The target is a ferredoxin from Actinomycetes, a member of a family of small iron-sulfur proteins that carry electrons. The sequence used may be a single domain of the protein.

Target sequence: MSGQWRVQVDPGRCIGSGLCAGSAPDHFELVDKKSRPVRELVDPSDEVSDAADCCPVEAILVTDAATAETIAPA

The starting binder is a helical minibinder of 78 residues: MSERDREEYKRVIKEHLREGIPMIMEAESEAEVRRIVRRIIRKLRADVAGNPEVFEMARDMITKSLYNIFDNVMDERR

Folding the sequences together gives this model.
């Protein structure tokens, strides 16, 4: 769908800090001590891009769902 | 929160967690973790001394995150 973002978490990089799930609980959940997106495709949201920007191990990648252009981390 | 505050919050979260994580990964007790967290928070306070709202939010999130990481580290050591 036009205008959506794709949210992905690299399980090899994620250390389970809980930062993204704590700051954006509608978009991330901890499952088995790793973050994963609640939904892979989402409407643009500052909470989502901020979570990717703040992740200290850069485990979260947010791309434009149509173009694959990287939205975050910036 | 203002755009400036939001950008400052993102910067300090990332920077101070990146500093604290290797220390937490090597910690062997909760007492060591408490010392590491206090050290990180003291540095955070100096970093954002003029912005108490950003300090309080970042302190709470960084503290929670470092303890979660320690819990995971201890679980993996079993």
């Amino acid at each position: 769908m036009s205008g959506q973002w794709r949210v992905q978490v690299d399980p090899g990089r994620c250390i389970g800090s809980g930062l993204c799930a704590g700051s954006a609980p509608d978009h991330f959940e901890l499952v088995d001590k790793k973050s994963r997106p609640v939904r892979e495709l989402v409407d643009p949201s500052d909470e989502v891009s901020d979570a990717a920007d703040c992740c200290p191990v850069e485990a979260i990648l947010v791309t434009d769902a149509a173009t694959a252009e990287t939205i975050a981390p910036a | 929160m203002s755009e400036r505050d939001r950008e400052e919050y993102k910067r300090v979260i990332k920077e101070h967690l990146r500093e604290g994580i290797p220390m937490i990964m090597e910690a062997e007790s909760e007492a060591e973790v408490r010392r590491i967290v206090r050290r990180i928070i003291r540095k955070l306070r100096a970093d954002v001394a003029g912005n108490p709202e950003v300090f309080e939010m970042a302190r709470d999130m960084i503290t929670k995150s470092l303890y979660n990481i320690f819990d995971n580290v201890m679980d993996e050591r079993r």

The site on the target combines loops and helices. One stretch runs from Ile15 through Gly16 and Ser17 to Leu19, with Lys33 off to one side. Another holds the acidic Asp46, Asp50 and Asp53, then Cys54, Pro56 and Glu58. The binder meets this surface with its first and third helices.

All structures and binding outcomes here are computer predictions, not measurements. Each variant is built on the current lead, the best design so far, and compared with it.

## Variant 1: S65N

The binder's Ser65, in helix 3, only grazes the target's Ser17 and Leu19. The predicted affinity of the S65N variant comes out far behind that of the starting design.

Asn65 lies against both residues and hydrogen bonds to Ser17 and the Leu19 backbone. Elsewhere, the binder's Leu17 gains contact with Leu19, but its Arg18 and Asn68 no longer rest against the target's Pro56 and Ser17, respectively. The larger side chain may be crowding a tight spot, at a cost the new hydrogen bonds do not repay.

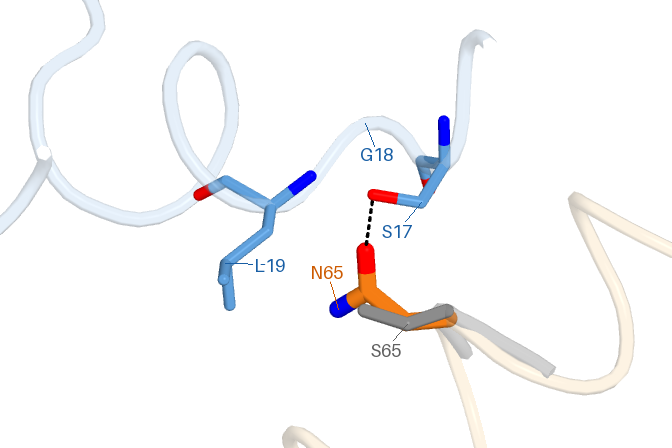
S65N beside the target's Ser17, Gly18 and Leu19, with the old side chain gray, the new one orange and target residues blue. Only one of the repeated predictions is pictured each time, with dashes for its possible hydrogen bonds; some don't hold up in repeat predictions, and the text doesn't count them.

## Variant 2: K10E

Lys10, in the binder's helix 1, forms salt bridges with the target's Asp50 and Asp53 and lies against Cys54. For K10E, the model expects binding to fall sharply.

The variant cannot be placed on the target with confidence, so there are no new contacts to read. The likely cause is repulsion, since a negative side chain now occupies a position that faced aspartates.

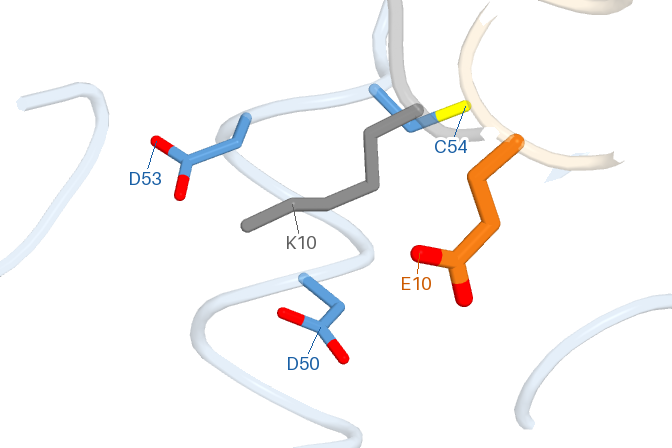
K10E with the target's Asp50, Asp53 and Cys54.

## Variant 3: E7A and L17M

Both replacements are in helix 1, where the binder's Glu7 has no consistent contact with the target and its Leu17 rests on the target's Pro56. With E7A and L17M, the complex is predicted to be more stable, and this variant becomes the current lead.

Ala7 stays clear of the target. Met17 keeps Pro56 and also reaches the target's Leu19, while the binder's Ser65 settles against the target's Ser17. A long, flexible methionine plausibly suits the gap between these nonpolar residues. Removing a negative charge from a binder facing an acidic surface could also help, and the two effects cannot be separated here.

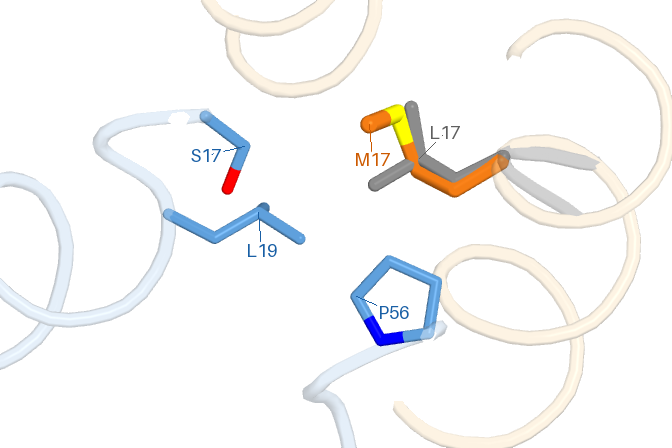
L17M with the target's Ser17, Leu19 and Pro56.

## Variant 4: N72Q

The binder's Asn72, in helix 3, hydrogen bonds to the backbone of the target's Ile15 and Gly16 and touches Lys33. In this binder, N72Q greatly reduces predicted binding.

Gln72 keeps the Gly16 bond and the Lys33 contact but loses the bond to Ile15. The binder's Met17 also parts from Leu19, and its Asp75 no longer lies against Lys33. Glutamine offers the same amide on a side chain one carbon longer, which suggests that this loop needs the amide at a precise distance.

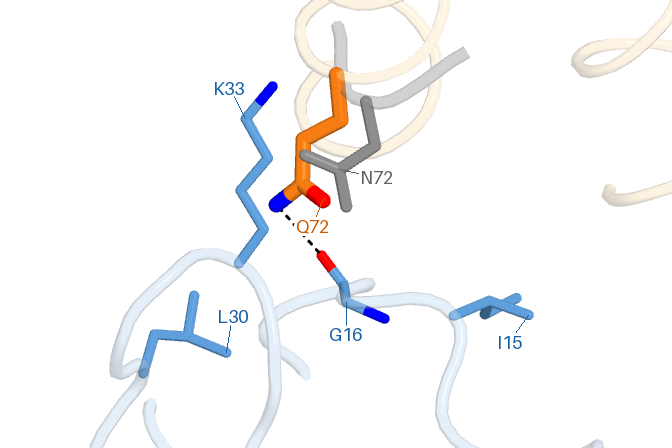
N72Q with the target's Ile15, Gly16, Leu30 and Lys33.

## Variant 5: I69L

Ile69, in the binder's helix 3, sits against the target's Ile15 and Ser17. Set against the current lead, the I69L variant comes out behind in computed affinity.

Leu69 holds Ile15 but not Ser17. The binder's Met17 and Asp75 also lose their close contacts with Leu19 and Lys33, respectively. Leucine matches isoleucine in size and greasiness, so shape is the probable difference: isoleucine branches closer to the backbone.

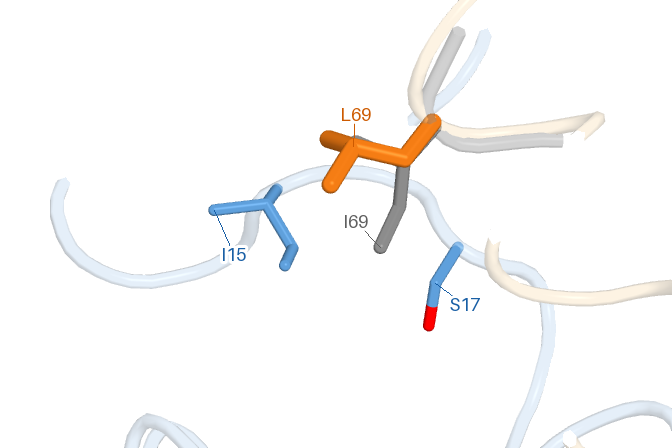
I69L with the target's Ile15 and Ser17.

## Variant 6: S65A

In the current lead, the binder's Ser65 touches the target's Ser17 and Leu19 and hydrogen bonds to the Ser17 backbone. The model expects binding to rise with S65A, and the replacement is carried forward.

Ala65 keeps both contacts without the hydrogen bond. Together with S65N, this suggests that the spot suits a small nonpolar group better than a polar one, which must shed water to fit. Alanine also favors a helix more than serine does.

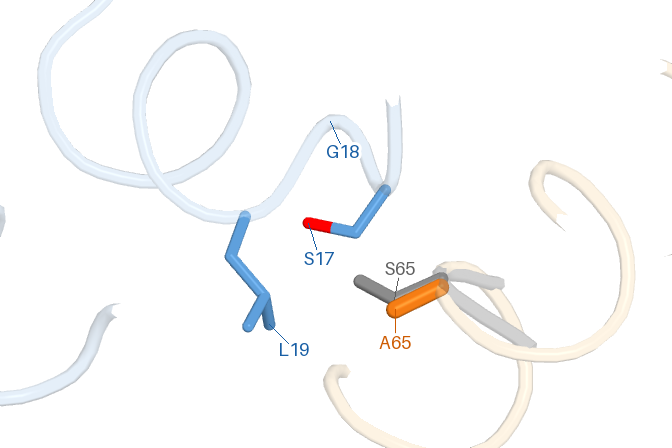
S65A with the target's Ser17, Gly18 and Leu19.

## Variant 7: M17E

The binder's Met17 spans the target's Leu19 and Pro56. Once the binder acquires M17E, the modelled complex is far less stable.

No reliable binding arrangement emerges. Glutamate would probably have to bury a charge between nonpolar side chains, and it adds negative charge near an already acidic surface.

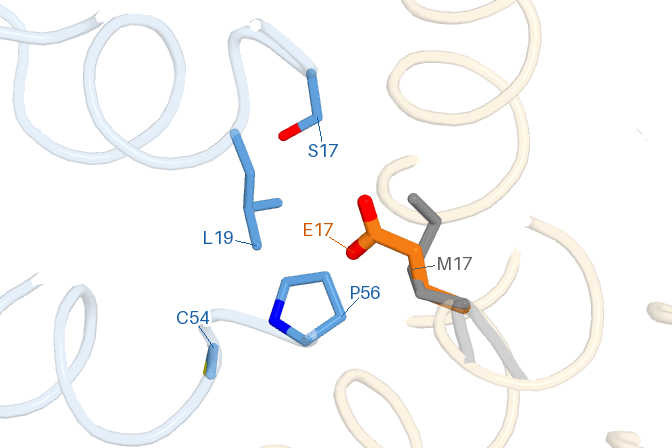
M17E with the target's Ser17, Leu19, Cys54 and Pro56.

## Variant 8: K14R

Lys14, in the binder's helix 1, forms a salt bridge with the target's Glu58 and a hydrogen bond to the Asp53 backbone. K14R is predicted to reduce binding.

Arg14 keeps the backbone bond but loses Glu58, and the binder's Arg18 loses its hydrogen bond to the backbone of the target's Pro56. The charge is unchanged, so the bulkier tip of arginine may simply fit less well here.

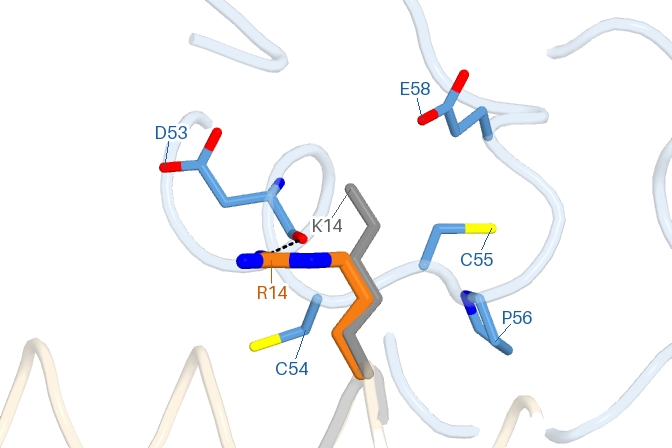
K14R with the target's Asp53, Cys54, Cys55, Pro56 and Glu58.

## Variant 9: I69T

The binder's Ile69 covers the target's Ile15 and Ser17. The predicted affinity of the I69T variant falls well short of the current lead's.

Thr69 only brushes those residues. The binder's Lys14 gains contact with Cys54 and its Met25 with Ile15, but these do not make up the difference. Threonine branches as isoleucine does but is shorter and polar, so it likely leaves the target's Ile15 poorly covered.

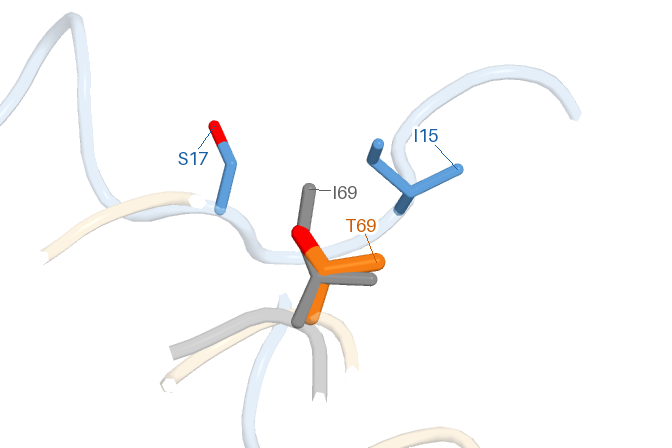
I69T with the target's Ile15 and Ser17.

## Variant 10: M25Y

Met25, in the binder's helix 1, makes only glancing contact with the target's Ile15. For M25Y, the model expects binding to rise, and the variant takes over as the current lead.

Tyr25 is just as marginal to Ile15, so the contacts do not explain the gain. The ring might steady the binder's own helices, but that is conjecture.

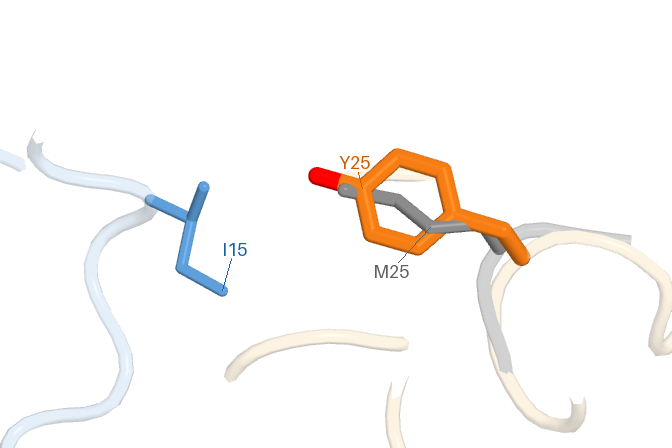
M25Y with the target's Ile15.

## Variant 11: N72Q and D75S

In helix 3, the binder's Asn72 hydrogen bonds to the target's Ile15 backbone and touches Lys33, while its Asp75 forms a salt bridge with that lysine. With N72Q and D75S together, the complex is expected to be much less stable.

Gln72 still touches Lys33 but loses the backbone bond, and Ser75 trades the salt bridge for a hydrogen bond. N72Q alone caused a large predicted loss in an earlier lead and may be enough to account for this one. The separate effect of D75S is unknown.

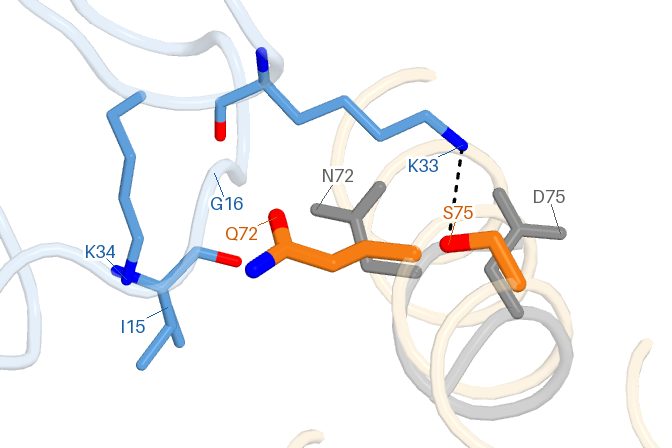
N72Q and D75S with the target's Ile15, Gly16, Lys33 and Lys34.

## Variant 12: I21L

The binder's Ile21, in helix 1, touches both Ile15 and Pro56 of the target. In this binder, I21L weakens modelled binding.

Leu21 keeps Ile15 but lets go of Pro56, and the binder's Met61 loses contact with the target's Ser23. As at position 69, the shape of isoleucine seems to let it reach across two target residues where leucine does not.

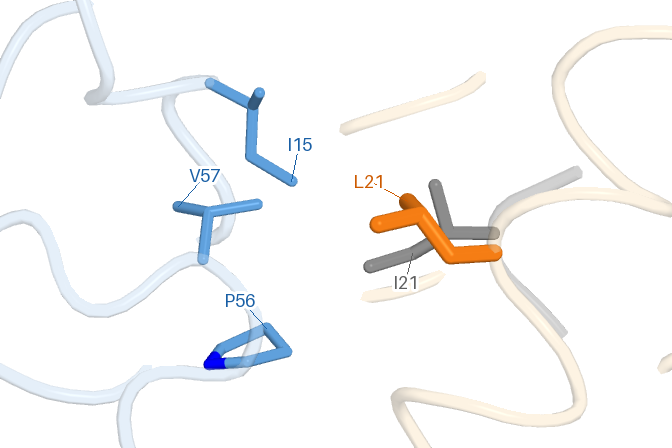
I21L with the target's Ile15, Pro56 and Val57.

## Variant 13: K14M

The binder's Lys14 lies against the target's Glu58 and pairs with its charge. The computed affinity of the K14M variant comes out about even with that of the current lead, which stays in place.

Met14 gives up the salt bridge and lies along the target's Cys54, Cys55 and Pro56. Nonpolar contact apparently compensates, so a positive charge does not seem essential here. This also makes the lost salt bridge an unlikely full explanation for the K14R result.

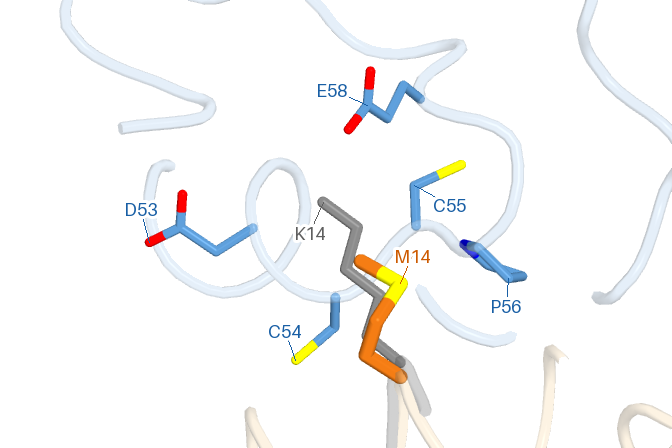
K14M with the target's Asp53, Cys54, Cys55, Pro56 and Glu58.

## Variant 14: A65S

The binder's Ala65 nestles against the target's Ser17 and Leu19, and A65S restores the starting residue. The model expects binding to fall.

Ser65 keeps both contacts and regains its hydrogen bond to the Ser17 backbone. The preference for alanine therefore holds with Tyr25 present, again suggesting that this bond does not repay the cost of burying a hydroxyl.

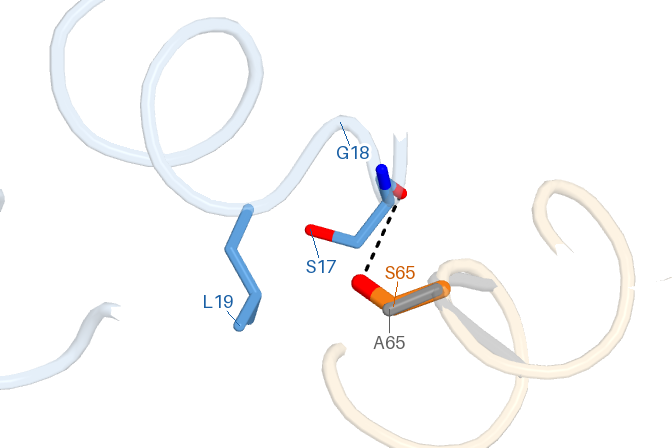
A65S with the target's Ser17, Gly18 and Leu19.

## Variant 15: R6H and I69N

The binder's Arg6, in helix 1, forms salt bridges with the target's Asp46 and Asp50, and its Ile69 rests on Ile15 and Ser17. If the binder takes both R6H and I69N, the complex is predicted to be far less stable.

The model finds no dependable placement for this variant. Histidine is shorter than arginine and mostly uncharged, while asparagine puts a polar group beside the target's Ile15. Either could be damaging, and their shares cannot be told apart.

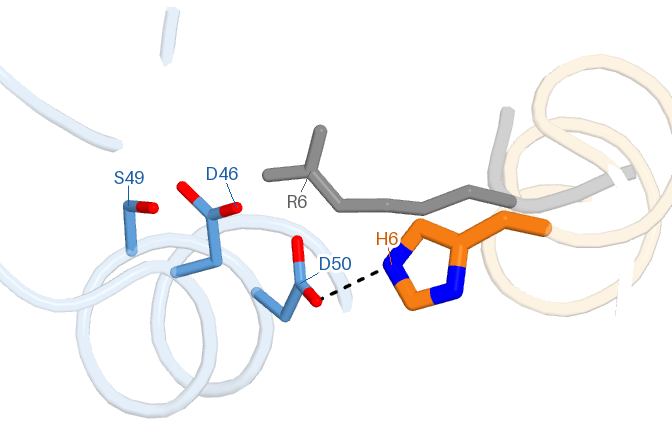
R6H with the target's Asp46, Ser49 and Asp50.

## Variant 16: Y9D and K10Y

The binder's Tyr9 just skims the target's Cys54. Its neighbor Lys10 touches Cys54 and forms salt bridges with Asp50 and Asp53. Together, Y9D and K10Y sharply reduce predicted binding.

Asp9 makes no lasting contact, and Tyr10 lies against Asp50 and Cys54 without the salt bridges. The binder's Ile13 and Met61 also lose the target's Leu19 and Gly22, respectively. The pair removes a positive charge and adds a negative one near the acidic helix, a plausible cause that agrees with K10E, though neither replacement is tested alone.

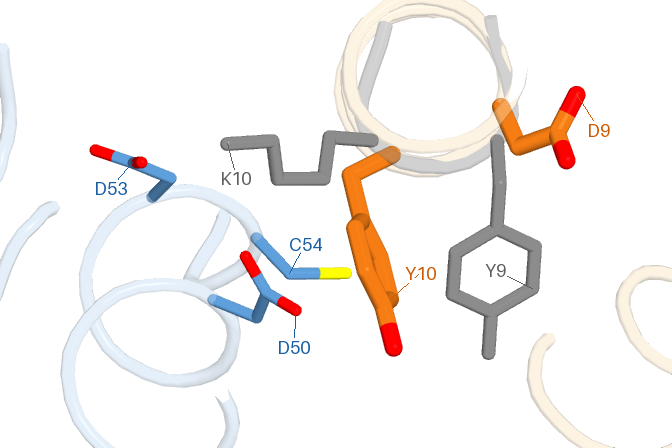
K10Y and Y9D with the target's Asp50, Asp53 and Cys54.

## Variant 17: K14R and I69V

The binder's Lys14 pairs with the target's Glu58, and its Ile69 contacts Ile15 and Ser17. The variant with K14R and I69V trails the current lead in predicted affinity.

Arg14 keeps the salt bridge this time, and Val69 keeps both contacts, so the contacts offer no clear reason. K14R was unfavorable alone in an earlier lead, and the smaller valine may fill its space less fully, but the loss cannot be assigned to either.

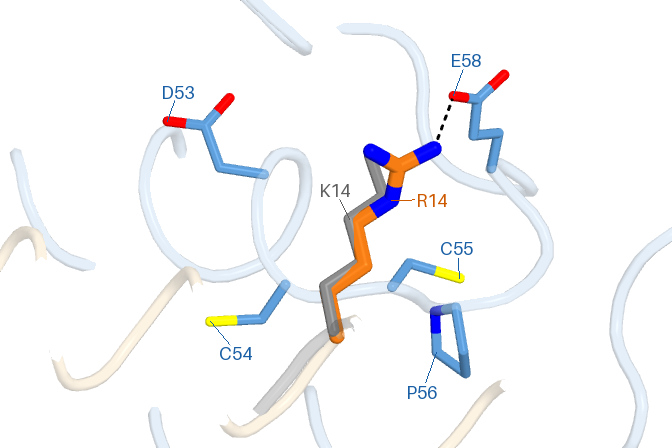
K14R with the target's Asp53, Cys54, Cys55, Pro56 and Glu58.

## The resulting design

The best design overall is variant 10, which carries E7A, L17M, M25Y and S65A. Its predicted binding is far better than that of the starting design, and its interface is modelled with confidence.

Final sequence: MSERDRAEYKRVIKEHMREGIPMIYEAESEAEVRRIVRRIIRKLRADVAGNPEVFEMARDMITKALYNIFDNVMDERR

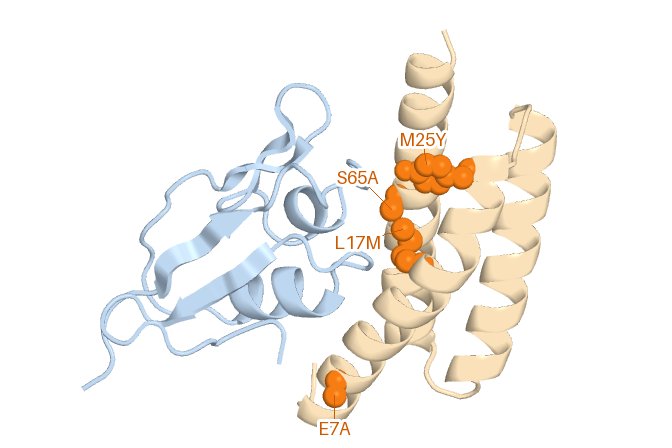
The whole final complex, with the target pale blue, the binder pale orange and the side chains that differ from the start shown as orange spheres.

## What this target wants from a binder

The predictions favor positive charge facing the target's acidic helix, supplied by the binder's Lys10 at Asp50 and Asp53 and its Arg6 at Asp46 and Asp50. The evidence is more direct for Lys10, since Arg6 was changed only in a pair. Binder position 14 is more permissive: lysine and methionine do about equally well, though arginine fares worse. Next to it, the binder's Arg18 bonds to the Pro56 backbone and pairs with Glu58, but was never varied.

Over the target's Ile15, Ser17, Leu19 and Pro56, the predictions favor closely fitted nonpolar side chains. That means isoleucine at binder positions 21 and 69, a small alanine at 65, and methionine at 17, which arrived together with Ala7. The untested Ile13 and Met61 complete this surface. Tyrosine is preferred to methionine at 25, for reasons the contacts leave open. At the edge, the binder's Asn72 appears to have the right reach for the Ile15 backbone, with Asp75 beside it pairing with the target's Lys33.

The changes to avoid, according to these predictions, are negative charge at binder positions 10 and 17, polar side chains at 65 and 69, leucine in place of isoleucine at 21 or 69, and a longer amide at 72. In the middle of this site, a snug nonpolar fit appears to count for more than an added hydrogen bond.